The target is a DRBM domain-containing protein from sordariomyceta.

Target sequence: MGGFYMAYLESLCRRRGWRDPLYETYRSSSGYTCLVLVNGREYQTDLAYESDGLAQENAAMRAFMVCRNFSVNGAKK

Starting minibinder: MSEREFSEAIKRLKRSFLRLIEKFLSSKDRRRILRKLQRIVRESGGNPEEFFEKMMELFAEVVRLASNRTEFMREMQEAFGSEKFRKFLR

Predicted complex (target, then binder):
Amino acid sequence: MGGFYMAYLESLCRRRGWRDPLYETYRSSSGYTCLVLVNGREYQTDLAYESDGLAQENAAMRAFMVCRNFSVNGAKK
Amino acid sequence: MSEREFSEAIKRLKRSFLRLIEKFLSSKDRRRILRKLQRIVRESGGNPEEFFEKMMELFAEVVRLASNRTEFMREMQEAFGSEKFRKFLR
Repeated sequence: MGGFYMAYLESLCRRRGWRDPLYETYRSSSGYTCLVLVNGREYQTDLAYESDGLAQENAAMRAFMVCRNFSVNGAKK
Repeated sequence: MSEREFSEAIKRLKRSFLRLIEKFLSSKDRRRILRKLQRIVRESGGNPEEFFEKMMELFAEVVRLASNRTEFMREMQEAFGSEKFRKFLR
């Protein structure tokens, strides 16, 4: 468990005073998908993956790319 | 983090990243991504937090370009799930 994106996202949420990321993983015949909730926004895996961890990491990666843009576009630090 | 530890981390990450893009990207995409990697090393090589954050952005770009995305994600996590790289994100 624990990829780069999941670890970074946890740290980011804490630094911004947001709740910890919440992951929900779904199992289907195609594999695993995941939805992660970050500061009221939902992000999903782009494909089905072979494990919970990969699906979670992919969802975290997609959240990272968006949440980083918000930091650039207007979040004061 | 010491300069030696950071320099070693950059070398290891670069070596692993090059292996991945050679396996999963077309020659055209590989060339473009290599140019971006060189820029990140040049511009952020003295700032560990900035460097790894920019590498995370570059990895996300490569995921979208890879010939087999699910396999790429697995190999990326294996290569960069090591505790050495995660230290720089926490």

Every structure here is a computer model, and every effect on binding is predicted from those models rather than measured.

We begin with Val63Ala/Arg69Lys, which is predicted to be neutral for binding relative to the starting design. Alanine still rests against the target's Met61, and lysine keeps arginine's salt bridge to target Asp46 and its contact with Leu47. The binder's Met73 and Met76 also reach target Met61, but we keep the starting design.

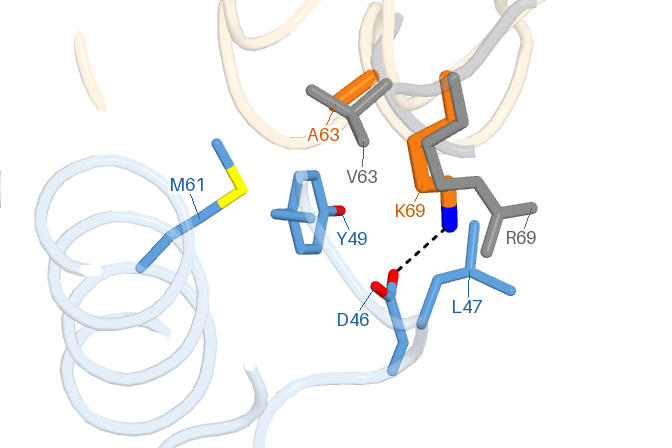
Arg69Lys and Val63Ala near target Asp46, Leu47, Tyr49 and Met61, with old side chains gray, new ones orange and target residues blue. Dashes in these pictures mark polar contacts in a single prediction; the text goes by what most predictions agree on, which may be fewer bonds.

With Met56Gly/Phe59Asp, predicted affinity falls sharply, and the binder finds no reliable placement. Its Met56 had nestled among four aromatic target residues, Phe4, Tyr5, Tyr8 and Phe64, while its Phe59 only grazed Tyr5. Glycine plausibly leaves that cluster unfilled, though a new charge nearby could also hurt.

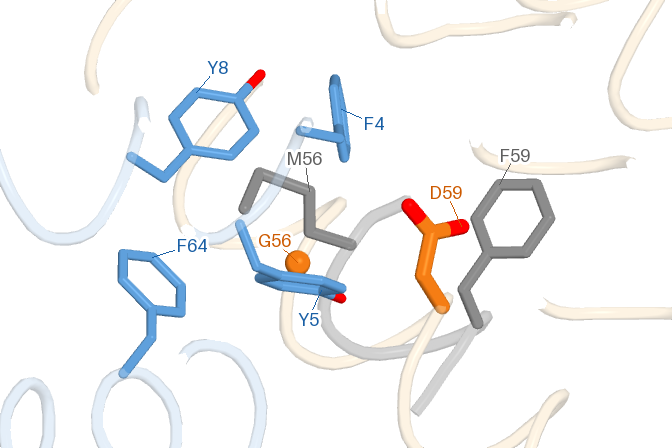
Met56Gly and Phe59Asp with target Phe4, Tyr5, Tyr8 and Phe64.

The modelled grip of Glu57Gln/Met73Lys/Arg86His is far looser, again without a trustworthy pose. In the binder, Glu57 had paired with target Arg68, Met73 had lain against target Tyr49, Glu57 and Asn58, and Arg86 was peripheral. Burying lysine's charge in place of methionine may be costly, but we cannot separate the three mutations.

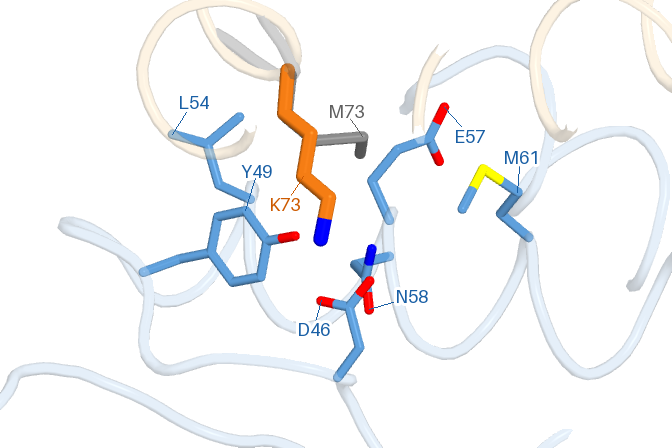
Met73Lys, laid onto the earlier design's pose, near target Tyr49, Glu57, Asn58 and Met61.

Under Glu57Gln/Phe80Tyr, computed affinity moves downward. Glutamine still touches the target's Phe64 and Arg68 but cannot form the salt bridge. Tyrosine keeps the contact with target Phe4 while bringing a hydroxyl to a greasy spot. Either could account for the loss.

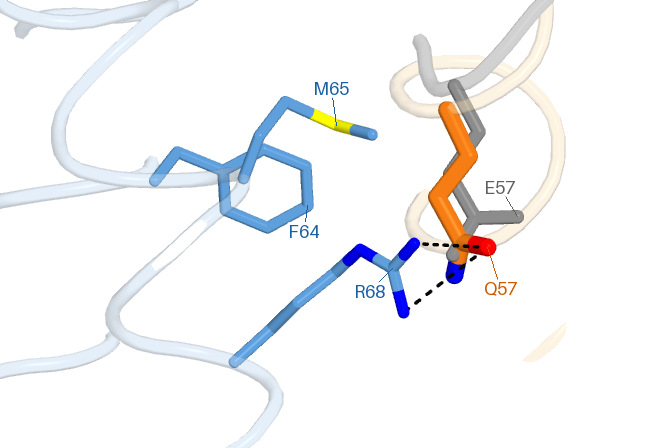
Glu57Gln beside target Phe64, Met65 and Arg68.

The Arg74Gln/Phe85Thr variant is predicted to bind less strongly. Glutamine stays against target Leu54 but gives up the salt bridge to Glu50. Threonine still meets target Phe4, though with much less nonpolar surface than a phenyl ring offers.

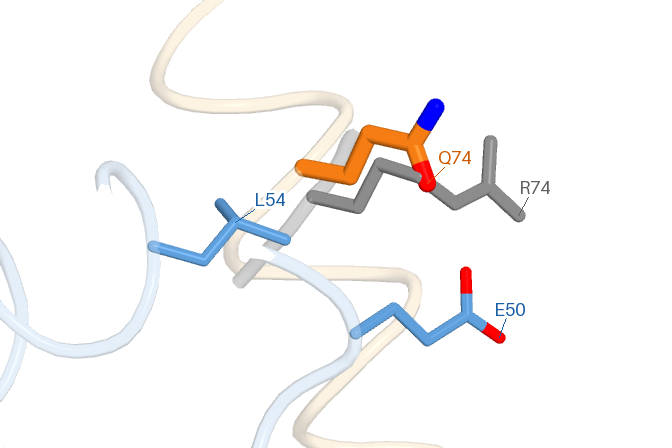
Arg74Gln beside target Glu50 and Leu54.

Next is Glu53Asp/Arg69Ser, and the prediction is a large loss in affinity. The shorter aspartate keeps a hydrogen bond to target Tyr8, adds another through its backbone and pairs with Arg15, but leaves Phe64. Serine loses the salt bridge to target Asp46 and hardly reaches Leu47, and the binder's Phe85 comes off target Phe4. The new polar contacts apparently cannot make up for all that.

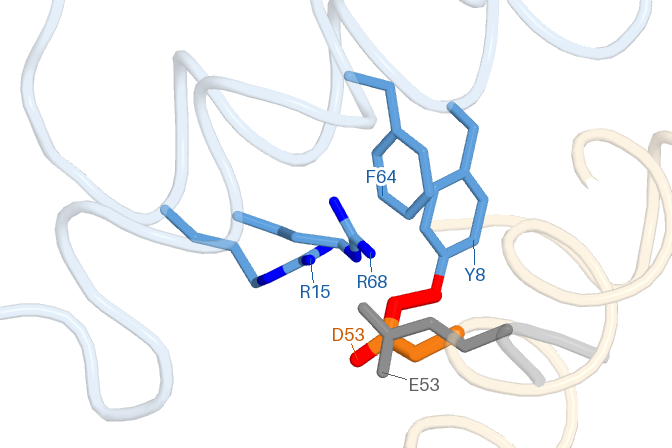
Glu53Asp with target Tyr8, Arg15, Phe64 and Arg68.

Phe59Trp/Leu89Gly is expected to be very detrimental to binding. Both binder positions make only glancing contacts before and after, 59 with target Tyr5 and 89 around Ser11, so the contacts do not explain this. Perhaps glycine weakens the binder's fifth helix, or tryptophan crowds its core.

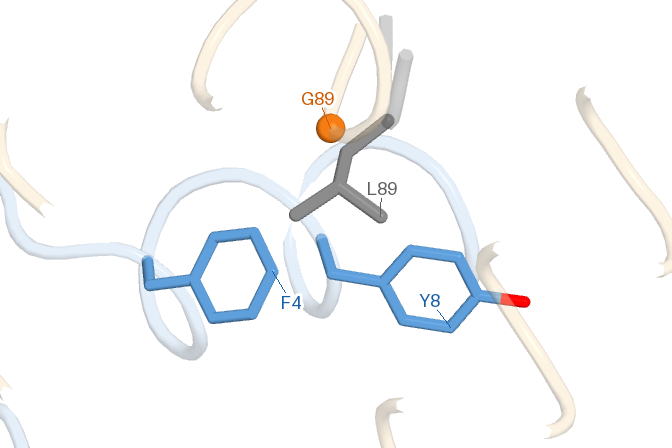
Leu89Gly near target Phe4 and Tyr8.

Where Met56Phe/Met73Thr is made, expected affinity drops steeply, and no dependable complex emerges. Both of these binder methionines had touched several target residues. A rigid ring may fit the aromatic cluster poorly, and threonine may be too short to span the target's Tyr49, Glu57 and Asn58.

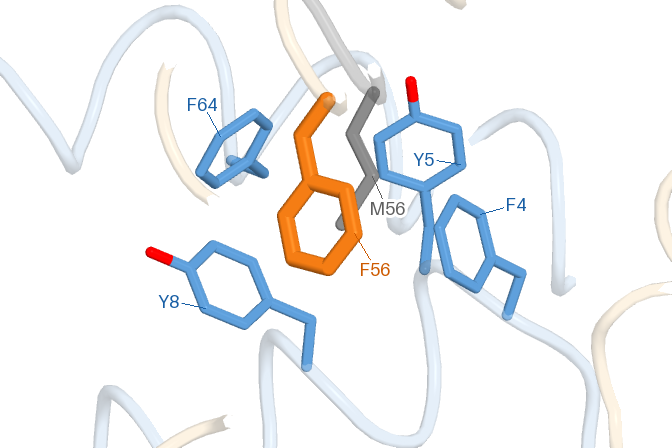
Met56Phe among target Phe4, Tyr5, Tyr8 and Phe64.

The predicted hold of Arg69Pro/Phe80Asn/Phe85Met is looser than that of the best design so far. Proline keeps the contact with target Leu47 but has no charge for Asp46. Methionine at 85 still meets target Phe4, while the small, polar asparagine at 80 lets go of it. Two separate patches thus lose a contact.

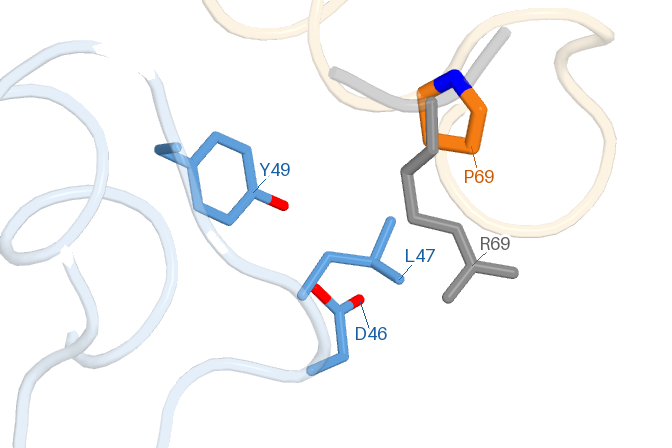
Arg69Pro beside target Asp46, Leu47 and Tyr49.

Under Met56Ala/Arg69Pro, computed affinity moves far downward, and the pose becomes uncertain. Alanine removes most of the side chain that filled the target's aromatic cluster, and proline removes the partner for its Asp46. Proline allowed a pose in the previous step, so we may suspect the alanine, or the combination.

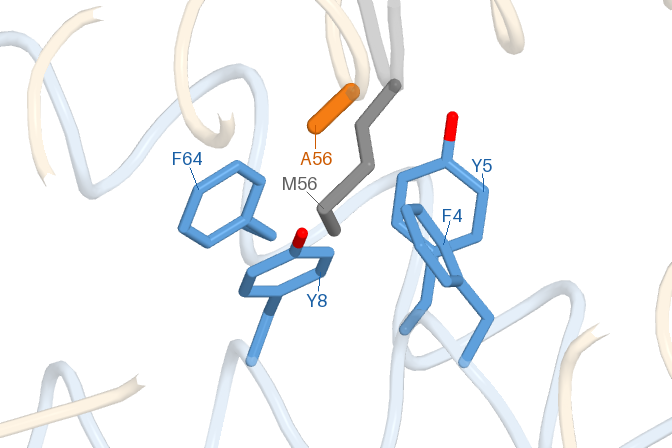
Met56Ala with target Phe4, Tyr5, Tyr8 and Phe64.

The Met56Ile/Arg86Leu variant is predicted to bind much less strongly, and it too has no settled pose. The binder's Arg86 had only brushed target Met1, Gly2 and Ala7, which directs suspicion to position 56. Isoleucine is hydrophobic but branches near the backbone, suggesting that shape and reach matter there.

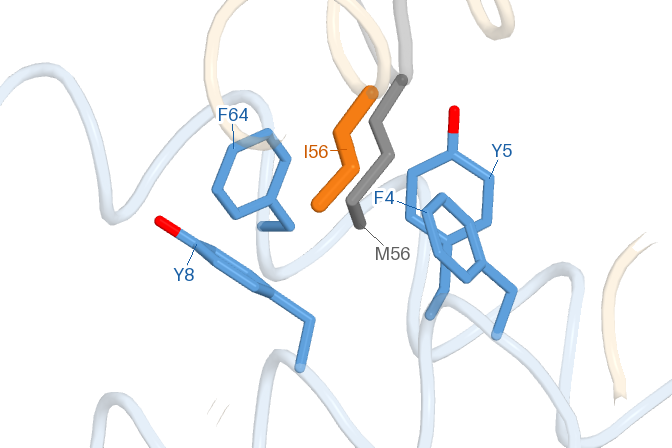
Met56Ile among target Phe4, Tyr5, Tyr8 and Phe64.

For Ile21Ala/Met56Ala/Phe80Leu, the prediction is a loss in affinity. Binder position 21 lies off the interface, and leucine at 80 keeps the contact with target Phe4, although the binder's Phe85 loses it. Alanine at 56 retains target Phe4, Tyr5 and Phe64, and its backbone still bonds to Tyr5, but it no longer reaches Tyr8. So alanine can support a pose, with less of the cluster covered.

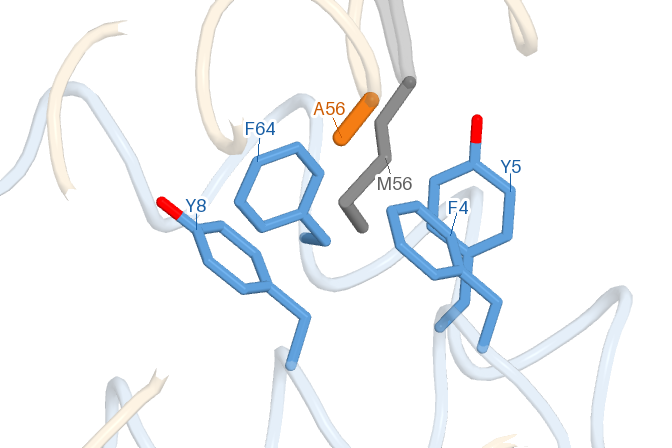
Met56Ala beside target Phe4, Tyr5, Tyr8 and Phe64.

Met56Asp/Phe59Gln/Ala60Thr is predicted to harm binding severely, and no convincing pose results. Aspartate would put a short, charged side chain among the target's aromatic rings, and glutamine removes a ring near its Tyr5. Threonine adds bulk where the binder's Ala60 sat against target Met61 and Met65. Any of these may contribute.

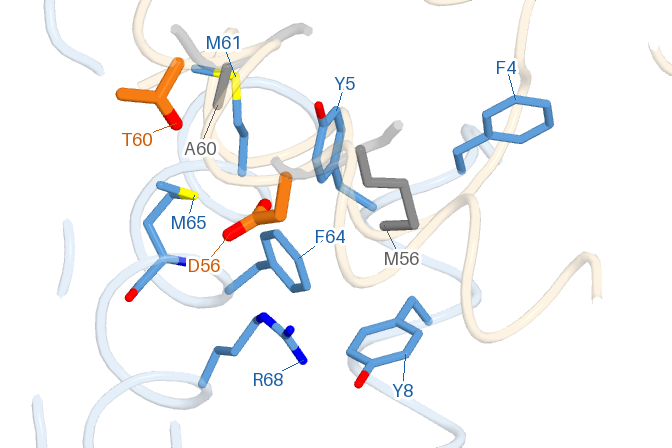
Met56Asp and Ala60Thr, laid onto the earlier design's pose, near target Phe4, Tyr5, Tyr8, Met61, Phe64 and Met65.

With Thr70Arg/Gln77Ser, predicted affinity climbs. Arginine meets the same target residues as threonine, Leu47 and Tyr49, while serine largely withdraws from Leu54. No new partner explains the gain, though arginine's long chain may cover that loop more fully. We carry both mutations forward in the new best design so far.

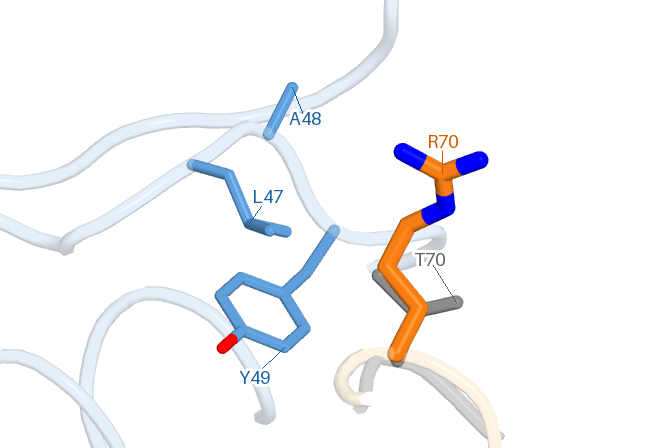
Thr70Arg beside target Leu47, Ala48 and Tyr49.

On that background, the modelled grip of Glu57Val/Val63Tyr/Phe80Leu is tighter than before. Valine gives up the salt bridge but lies against target Phe64, Arg68 and now Met65, a largely nonpolar surface. Tyrosine keeps target Met61 and reaches out to hydrogen-bond with Asp46, Tyr49 and Asn58, while leucine stays on Phe4. Those bonds are an appealing explanation, but no mutation is tested alone. All three join the best design so far.

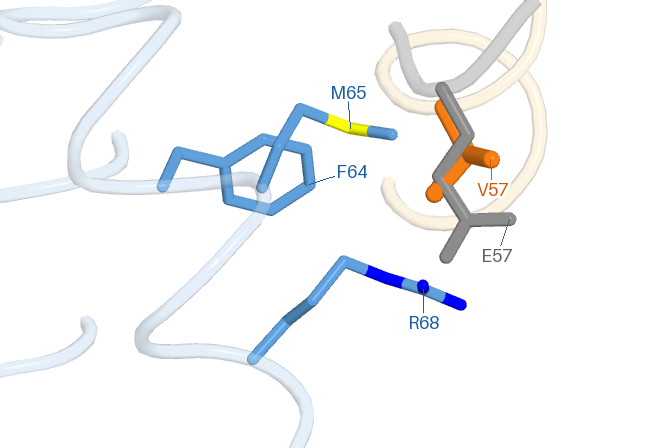
Glu57Val against target Phe64, Met65 and Arg68.

Under Glu49Leu/Ser67Asn/Met73His, computed affinity hardly moves. Leucine just skims target Tyr8, and asparagine, like the serine before it, makes no lasting contact. Histidine keeps target Tyr49, Glu57 and Asn58, trades Met61 for Leu54, and hydrogen-bonds to the backbone of Leu54 and Asn58. Elsewhere the binder gains contacts with target Phe4 and Arg15 but loses a bond to Tyr5. These exchanges seem to balance, and we do not keep them.

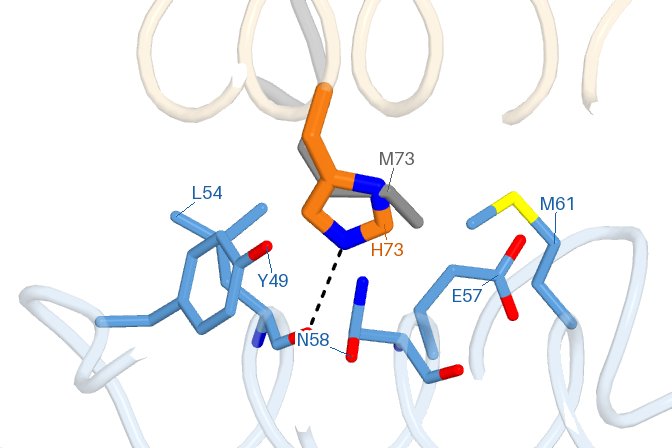
Met73His with target Tyr49, Leu54, Glu57, Asn58 and Met61.

The Met73Lys/Ser82Leu/Arg86His variant is expected to bind far less strongly, with no credible pose. Leucine cannot make the hydrogen bond from the binder's Ser82 to the backbone of target Gly2, and lysine again brings charge to a packed site. Both variants with Lys73 also carry His86, however, so lysine is only a suspect.

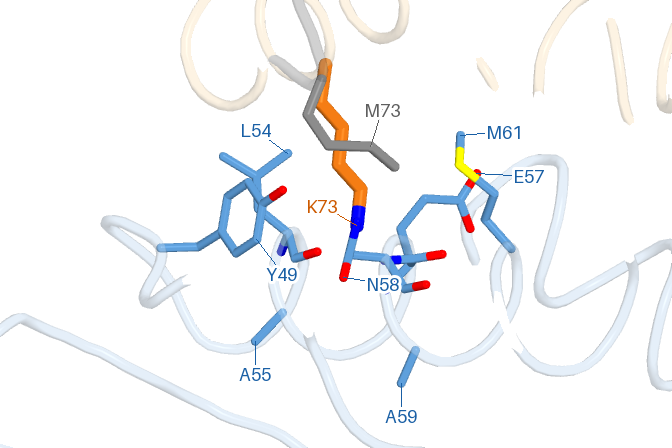
Met73Lys, laid onto the earlier design's pose, among target Tyr49, Leu54, Glu57, Asn58 and Met61.

For Glu53Asn/Met56Arg/Arg74Gln, the prediction is essentially no change in affinity. Arginine keeps all of methionine's contacts in the aromatic cluster and adds a hydrogen bond to the backbone of target Phe4, presumably because it too is long and flexible. Asparagine loses the hydrogen bond to target Tyr8, and glutamine the salt bridge to Glu50. The binder's Phe52 and Phe59 move onto target Phe4, while its Phe85 and Leu89 lose their contacts. The best design so far stands.

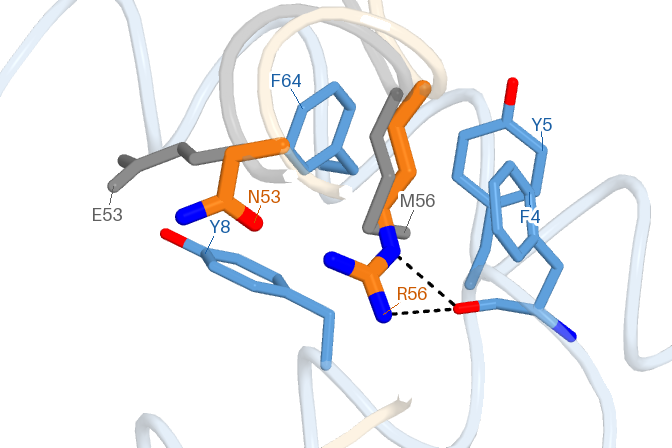
Met56Arg and Glu53Asn with target Phe4, Tyr5, Tyr8 and Phe64.

The best design overall carries Glu57Val/Val63Tyr/Thr70Arg/Gln77Ser/Phe80Leu. It has a confidently modelled interface and is predicted to bind far better than the start.

Final sequence: MSEREFSEAIKRLKRSFLRLIEKFLSSKDRRRILRKLQRIVRESGGNPEEFFEKMMVLFAEVYRLASNRREFMREMSEALGSEKFRKFLR

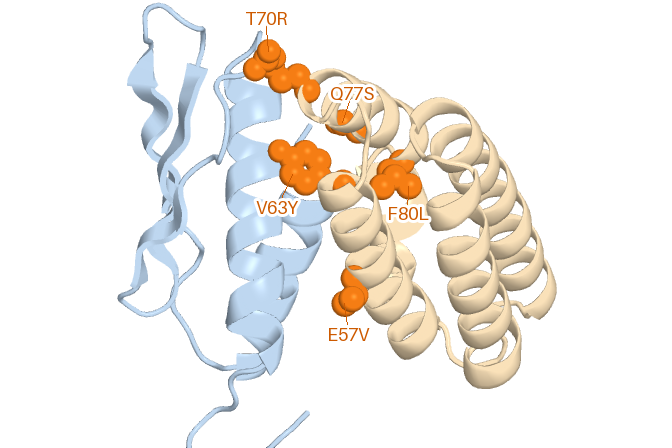
The final complex, with the target pale blue, the binder pale orange and side chains that differ from the start as orange spheres.

So what does this target want? The predictions favor a long, flexible side chain at binder position 56, methionine or possibly arginine, among target Phe4, Tyr5, Tyr8 and Phe64. Nonpolar residues at binder positions 76, 80, 85 and 89 cover more of that first target helix, while the binder's Glu53 and Ser82 add hydrogen bonds. Along the target helix bearing Met61, Phe64 and Met65, the favored design has valine at 57, alanine at 60 and a tyrosine at 63 that reaches polar partners. Position 73 suits methionine or histidine. Facing the target loop from Asp46 to Glu50, the predictions favor a positive charge at 69 and arginine at 70, whereas the salt bridge from 74 appears negotiable.

They argue against short, branched or rigid residues at 56, lysine or threonine at 73, loss of charge at 69, polar residues against target Phe4, and glycine at 89. Because the mutations always come in groups, each of these preferences remains an inference.